Engineer: The starting design is a nanobody against a bacterial protein containing a 3-keto-disaccharide hydrolase domain.

The target sequence is: MAPSPAKGTGQDRGNSGVFLMDLYEVQVLDCYGNTTYADGMTAAIYGQFPPAVNACRPPGEWQTYDIVFHRPRFETDGKLLAPARMTVFHNGILVHECAVLTGPTAHKARPPYKMHDAKLPISLQDHDHPVRYRSIWLRELE

The nanobody sequence is: QVQLQESGGGLVQAGGSLRLSCAASGNTSGLRHNGWYRQAPGKEREFVAAIYGTGYTFYADSVKGRFTISRDNAKNTVYLQMNSLKPEDTAVYYCASNGDYYWGQGTQVTVSS

A model of the two together, with the target as the first chain:
């Protein structure tokens, strides 16, 4: 992804997001010389965990996310069997190592898990910022 | 640009019901995730409910079982049905779209004992 050239501050700068299963967001934001709350900066697991480091490149440069995602698992009665887990590399730098997600991502909230389908789409969030994406690959593990 | 406008707030007695509406206008084609937040006097804004692009809904524990979020995509409108209202539900209610990026101006809900 490549955030636009710097306009605005905080969350108002190159804001987008990569959602796993439409519920679990890795934040996209221009954080090059731009500060915001830690669990809402780029590569954060939104609203839950900040990245270990700010690996952001300047806006307008292509940046990479590599995401290893393990979906949550539920028993047939809807009880959580295993939480979702996420390992994230930002520009080749490990920023989350098998993080245990607390549920779907939300703004300054940690909603609990609720049973959902095992297969749901990846989605990209549109915030009216000119963020470009390319070379989007998905491979099932296991 | 997207504008969000809440309506349906007001004064209601404890145990009563209200239905809030959030109408979206402008370039709404990119909206996938919607939510309701509330802010009581002297408190921080807190999460109430969310509906995601696939239709799954999630609630804060304090409102689970009493409030229902829904969406009418044909009308670009999100609703919050609030039943069994309590004085603790008194707040300004805000709708949000695409996480925290688009916000309405808020609508006051006051629940009298």
């Amino acid at each position: 992804m490549a955030p636009s050239p710097a306009k605005g501050t905080g969350q108002d700068r190159g804001n987008s997001g990569v959602f796993l299963m439409d519920l679990y967001e890795v934040q996209v934001l221009d954080c090059y010389g731009n500060t915001t709350y830690a669990d809402g900066m780029t590569a954060a697991i939104y609203g839950q965990f900040p990245p270990a480091v700010n690996a952001c490149r300047p806006p307008g440069e292509w940046q990479t996310y590599d995401i290893v995602f393990h979906r949550p698992r539920f028993e047939t009665d809807g009880k959580l069997l295993a939480p979702a887990r996420m390992t994230v590399f930002h520009n080749g730098i490990l920023v989350h190592e098998c993080a245990v997600l607390t549920g779907p991502t939300a703004h300054k909230a940690r909603p609990p898990y609720k049973m959902h389908d095992a297969k749901l789409p990846i989605s990209l969030q549109d915030h009216d910022h000119p963020v470009r994406y390319r070379s989007i690959w998905l491979r099932e593990l296991e | 640009q997207v504008q969000l406008q809440e309506s349906g707030g007001g004064l209601v007695q404890a145990g009563g019901s209200l239905r809030l509406s959030c109408a979206a206008s402008g370039n709404t084609s990119g909206l996938r995730h919607n939510g309701w937040y509330r802010q009581a006097p002297g408190k921080e804004r807190e999460f109430v409910a969310a509906i995601y692009g696939t239709g799954y809904t999630f609630y804060a524990d304090s409102v689970k079982g009493r409030f229902t979020i829904s969406r009418d995509n044909a009308k670009n409108t999100v609703y919050l049905q609030m039943n069994s209202l309590k004085p603790e539900d008194t707040a300004v209610y805000y709708c949000a779209s695409n996480g925290d990026y688009y916000w309405g101006q808020g609508t006051q809900v006051t629940v009298s004992s």

With each chain numbered sequentially, how does it sit?

Analyst: All structures and binding outcomes here are computed rather than measured. In the binder's CDR1, R32 forms a salt bridge with target D22, and H33 rests on target F19. CDR2 covers target L23, P104 and L120, while CDR3 lies along target Q125 to H129. Framework Y37 and W103 meet target H107.

Engineer: What does T54H/Y56H/N98L/Y102H do?

Analyst: Each original residue makes hydrogen bonds: T54 to target D22, Y56 to target D117, N98 to target Q125 through H127, and Y102 to target D128. The mutant is predicted to bind far more weakly. It has no reliable pose, so lost polar pairing is only a possible cause.

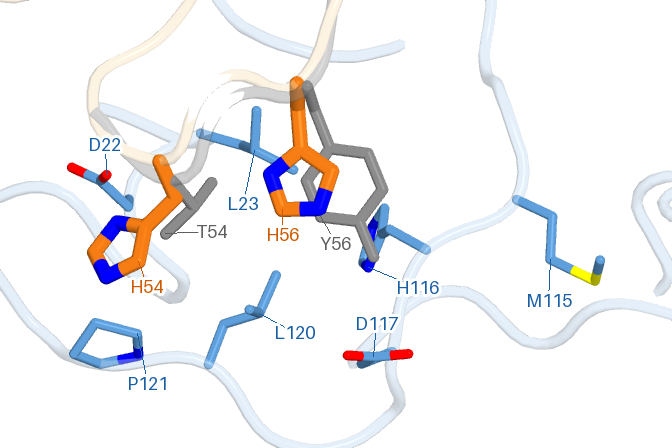
T54H/Y56H near target D22, D117 and L120, with old side chains gray, new ones orange and target residues blue. In every panel, a dashed line is a polar contact in that particular model; the text goes by what most predictions agree on, which may be fewer bonds.

Engineer: And G30V/Y52E/G53L/T54I?

Analyst: Binder G30 in CDR1 grazes target D126. In CDR2, Y52 lies against target L23 and P104, and the G53 and T54 backbones hydrogen-bond to target D22. The modelled interface deteriorates sharply, leaving no dependable pose. Placing a carboxylate against that nonpolar patch may be costly, though it is one of four changes.

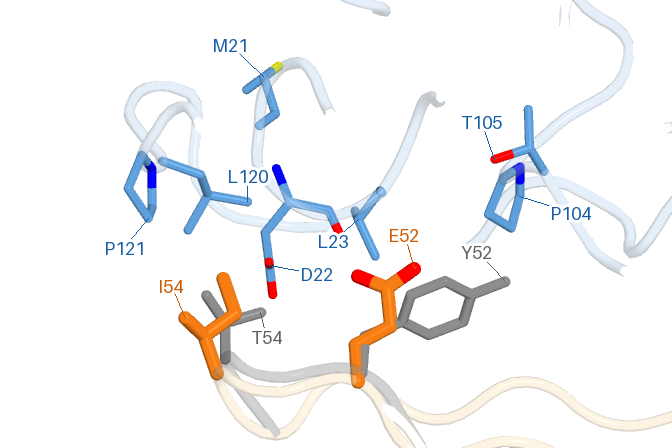
Y52E/T54I, laid onto the parent's pose, near target D22, L23 and P104.

Engineer: How about N98D/D100N/Y101N in CDR3?

Analyst: Binder N98 contacts target Q125 through H127, D100 hydrogen-bonds to target Y37, Y46 and H107, and Y101 to target D12 and H129. The combination is predicted to be neutral, so the starting design remains the parent. D98 keeps a backbone bond to target Q125, while both new asparagines only brush the surface. The lost bonds may add little over bonding to water.

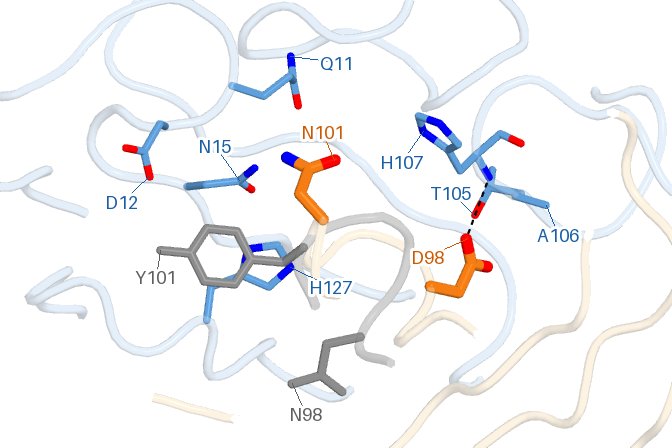
N98D/Y101N near target Q11, D12, N15 and H127.

Engineer: What happens with Y52I/Y59F/Y102R?

Analyst: Besides covering the nonpolar patch, binder Y52 hydrogen-bonds to the target's T105 backbone. Y59 skims target P112, and Y102 bonds to target D128. These mutations are predicted to impair binding severely, and no trustworthy pose emerges. Losing the ring at 52 is again a suspect, without being isolated.

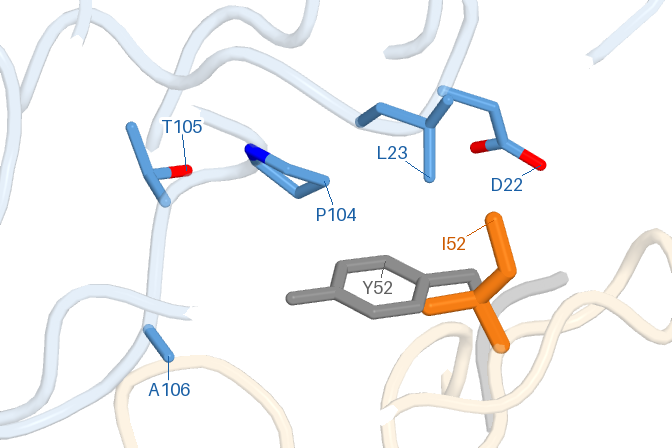
Y52I beside target L23, P104 and T105.

Engineer: What about R32I/F58Y/Y102P?

Analyst: Binder R32 pairs with target D22 and touches S123, F58 in CDR2 contacts target L23, P104 and K114, and Y102 bonds to target D128. This mutant is predicted to bind more tightly and becomes the parent. The pose shifts: I32 nestles among target F19, D22, S123 and Q125, Y58 moves onto target A109, P111 and P112, and P102 makes little contact. Better nonpolar packing plausibly outweighs losing the salt bridge and binder H33's hydrogen bonds to target D22.

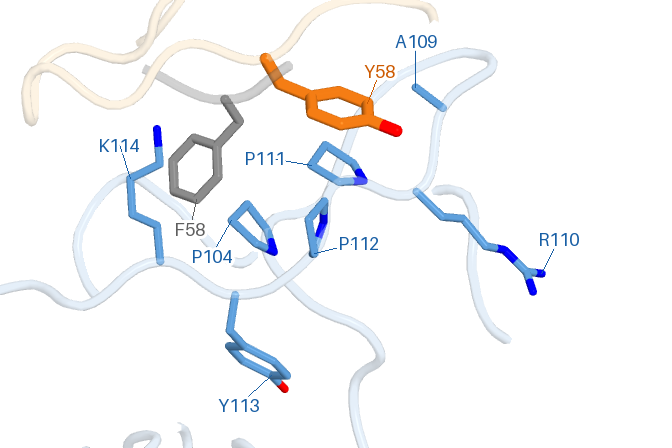
F58Y beside target P104, A109, P111 and P112.

Engineer: From that parent, how does Y58L/D100T fare?

Analyst: Binder Y58 lies on those target prolines, and D100 hydrogen-bonds to target Y37 and H107. The pair is predicted to be strongly deleterious. The pose is uncertain, but aromatic rings stack well on proline, and leucine may be a poor substitute.

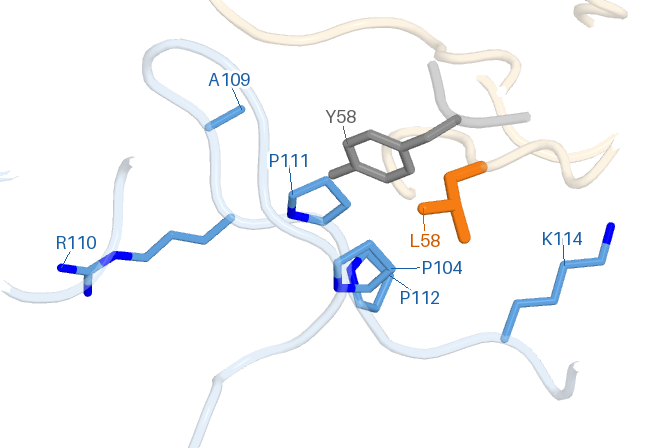
Y58L near target A109, P111 and P112.

Engineer: And I32E/T54Y/Y56W/T57Q?

Analyst: Binder I32 sits by target F19 and D22, T54 against target L23 and L120, and Y56 against target P104, P111 and K114. T57 has no lasting partner. Predicted binding is much weaker, with no settled pose. Glutamate might repel target D22, and the larger rings might crowd CDR2.

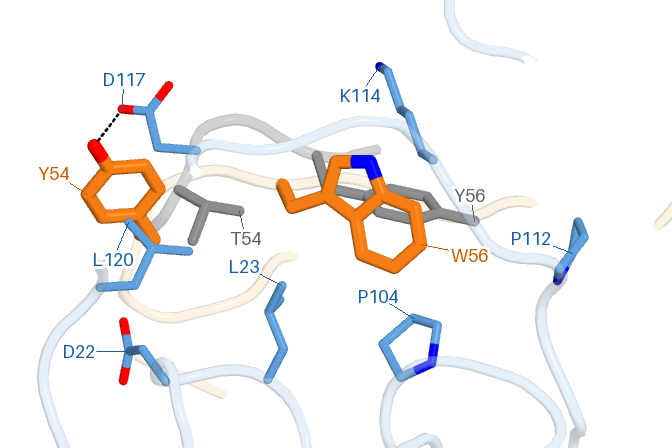
T54Y/Y56W near target L23, P104, K114 and L120.

Engineer: What comes of H33R/G53R?

Analyst: Binder H33 rests on target F19, while G53 makes no consistent contact. The modelled interface improves, and both mutations carry forward. R33 still meets target F19, adds packing against target Y46 and A106, hydrogen-bonds to target T105 and forms a salt bridge with target E25. R53 pairs with target D22 and bonds to S123. Long cationic side chains seem to suit these two acids, though neither arginine can take sole credit.

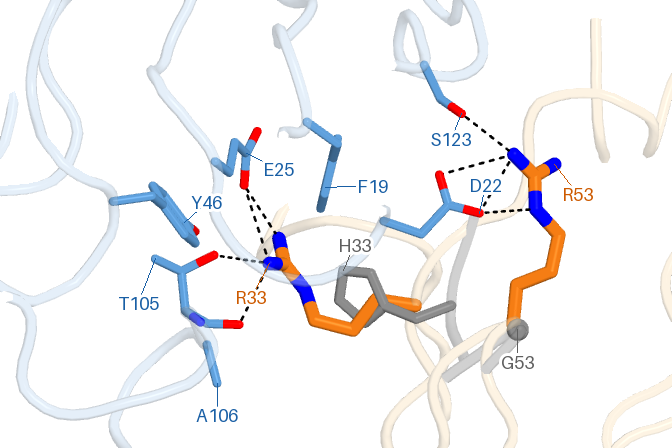
H33R/G53R among target F19, D22, E25, T105 and S123.

Engineer: How does T57N/P102E compare?

Analyst: In this parent, the binder's T57 backbone bonds to target K114, and P102 has no steady partner. The mutant is predicted to bind more weakly. N57 keeps that bond and E102 gains one to target H127, while framework F47 loses contact with target K108. These contacts don't clearly explain the decline.

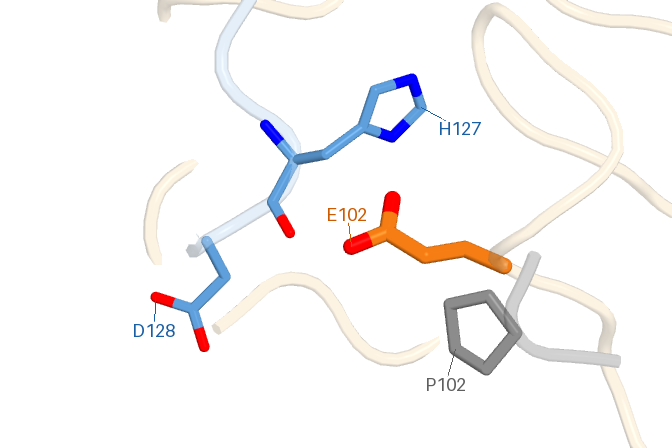
P102E beside target H127 and D128.

Engineer: What does I32K/Y56Q/Y58V/D100Y do?

Analyst: Binder I32 lies against target F19, D22 and S123, Y56 and Y58 together cover target P104, P111 and P112, and D100 bonds to target Y37 and H107. The modelled interface deteriorates greatly. The nanobody takes a different pose, in which K32 bonds to the target's D22 backbone, Q56 and V58 have no lasting partners, and Y100 lands on target L23, K114 and H116. Removing both CDR2 rings from the prolines may cost the parent's pose an anchor.

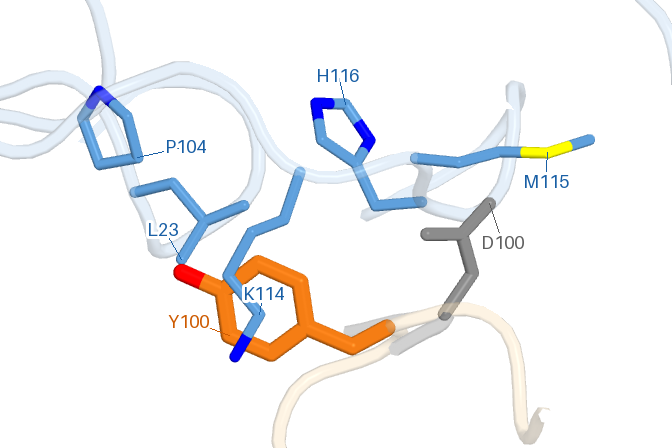
D100Y, with the parent laid onto the new pose, near target L23, K114 and H116.

Engineer: What about N27G/T54V/N98R/D100K?

Analyst: Binder N27 in CDR1 grazes target D126, T54 touches target D22 and L23, N98 leans on target Q125, and D100 bonds to target Y37 and H107. The set is predicted to be beneficial and gives the new parent. R98 forms a salt bridge with target D128, bonds to the target's Q11 backbone and lies against its N15 and H127. V54 adds target L120, while G27 and K100 touch little or nothing. The binder's G99 backbone now bonds to target Y37 and Y46, perhaps making up for the lost aspartate. The new charge pair and nonpolar contact may both help.

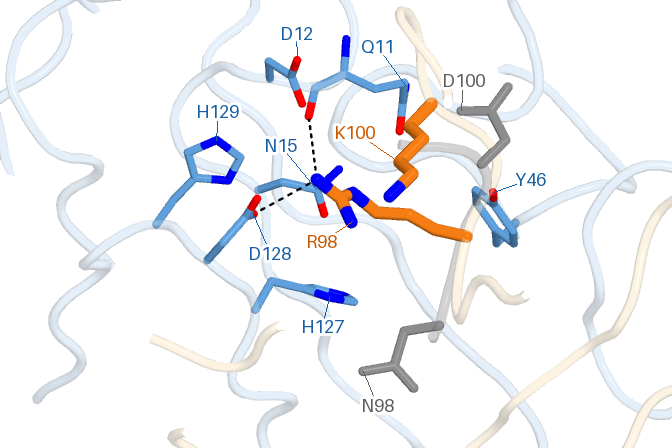
N98R/D100K, with the previous parent laid onto the new pose, near target Q11, N15, H127 and D128.

Engineer: And L31S/R33V in CDR1?

Analyst: Binder L31 only skims target Q125 and D126, whereas R33 pairs with target E25 and contacts target F19, Y46, T105 and A106. These changes are predicted to impair binding. S31 stays peripheral, and V33 retains only target F19. Valine has neither arginine's reach nor its charge, so the lost salt bridge and hydrogen bonds are the likelier cause.

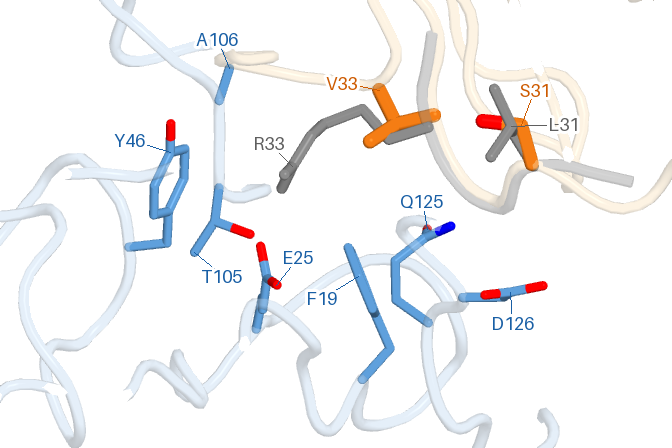
L31S/R33V near target F19, E25, T105 and Q125.

Engineer: How does L31F/Y58K fare?

Analyst: Binder L31 is at the edge by target Q125 and D126, and Y58 rests on target P111 and P112. This mutant is predicted to bind much more weakly, and its placement is unresolved. The result fits a preference for an aromatic ring at 58, although added bulk at 31 could also be responsible.

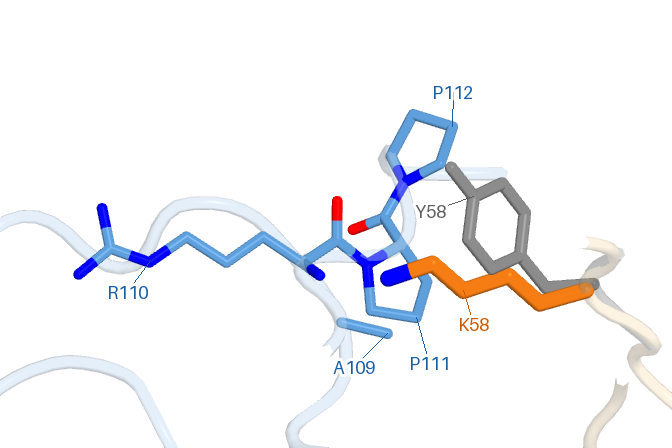
Y58K, laid onto the parent's pose, beside target A109, R110, P111 and P112.

Engineer: What happens with L31I/I32M/R98K/K100G?

Analyst: Binder L31 and K100 make only glancing contacts, I32 sits among target F19, D22, S123 and Q125, and R98 pairs with target D128. Together the mutations are predicted to be deleterious. M32 keeps the same neighbours, and I31 and G100 touch little or nothing. K98 trades target D128 for a salt bridge with target E25 and hydrogen bonds to target N15, Q27 and Q125. Such plentiful contacts don't account for the decline, though stripping water from the lysine may cost more than they return.

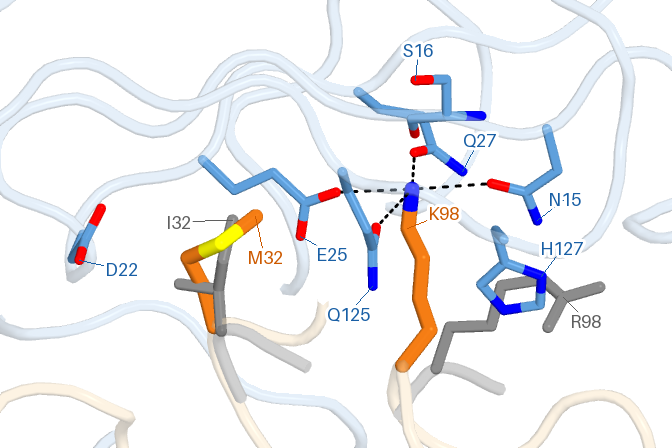
I32M/R98K among target N15, D22, E25, Q27 and Q125.

Engineer: How about R33N/Y52F/Y56F/R98K?

Analyst: Binder R33 and R98 pair with target E25 and D128, while Y52 and Y56 hydrogen-bond to the target backbone at T105 and P112. The combination is predicted to impair binding greatly. N33 only brushes target F19 and T105, and K98 again turns toward target E25. Both phenylalanines still lie against target L23 but lack the hydroxyls for those backbone bonds. Several polar losses probably add up.

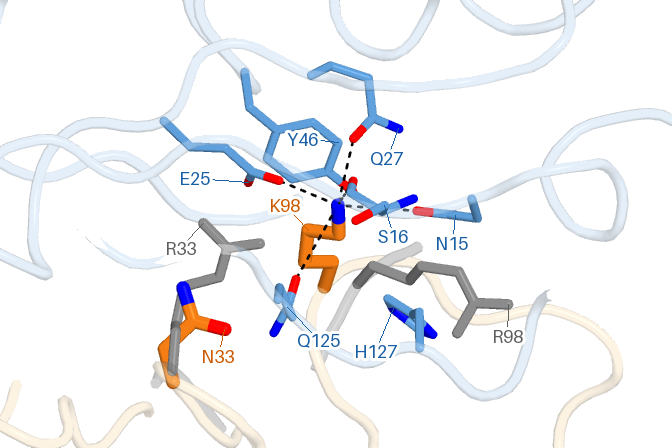
R33N/R98K near target N15, E25, Q27 and Y46.

Engineer: Which design comes out best overall?

Analyst: The one carrying N27G/R32I/H33R/G53R/T54V/F58Y/N98R/D100K/Y102P. It is predicted to bind far more tightly than the starting design, and its interface is modelled with confidence.

Its sequence is: QVQLQESGGGLVQAGGSLRLSCAASGGTSGLIRNGWYRQAPGKEREFVAAIYRVGYTYYADSVKGRFTISRDNAKNTVYLQMNSLKPEDTAVYYCASRGKYPWGQGTQVTVSS

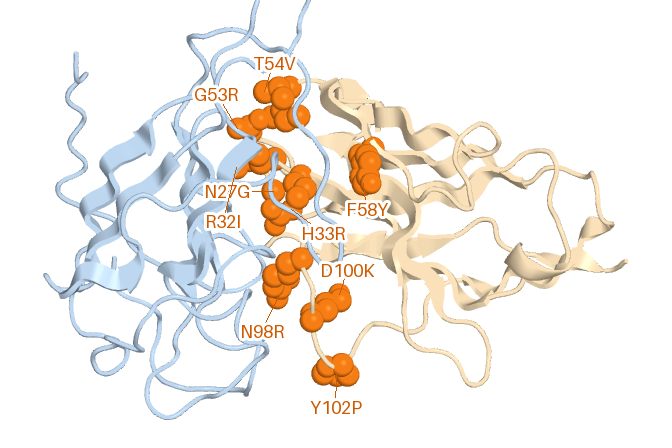
The whole final complex, with the target pale blue, the binder pale orange and side chains that differ from the start as orange spheres.

Engineer: So what does this target want from a binder?

Analyst: The predictions favor arginines at binder positions 33, 53 and 98, facing target E25, D22 and D128 respectively. They also favor tyrosines at 52, 56 and 58 over the patch of target L23, P104, P111 and P112, with the first two hydrogen-bonding to the target backbone. Compact nonpolar side chains suit position 32, beside target F19, and position 54, beside target L23 and L120. Framework Y37, F47 and W103 hold the target's H107 to A109 loop, while binder positions 100 to 102 end up making little contact.

Mutants fare worse in the predictions when they remove the CDR2 rings, shorten R33, put a ring at 54, introduce glutamate or lysine at 32, or swap R98 for lysine. Because every mutant combines several changes, each of these preferences remains an inference.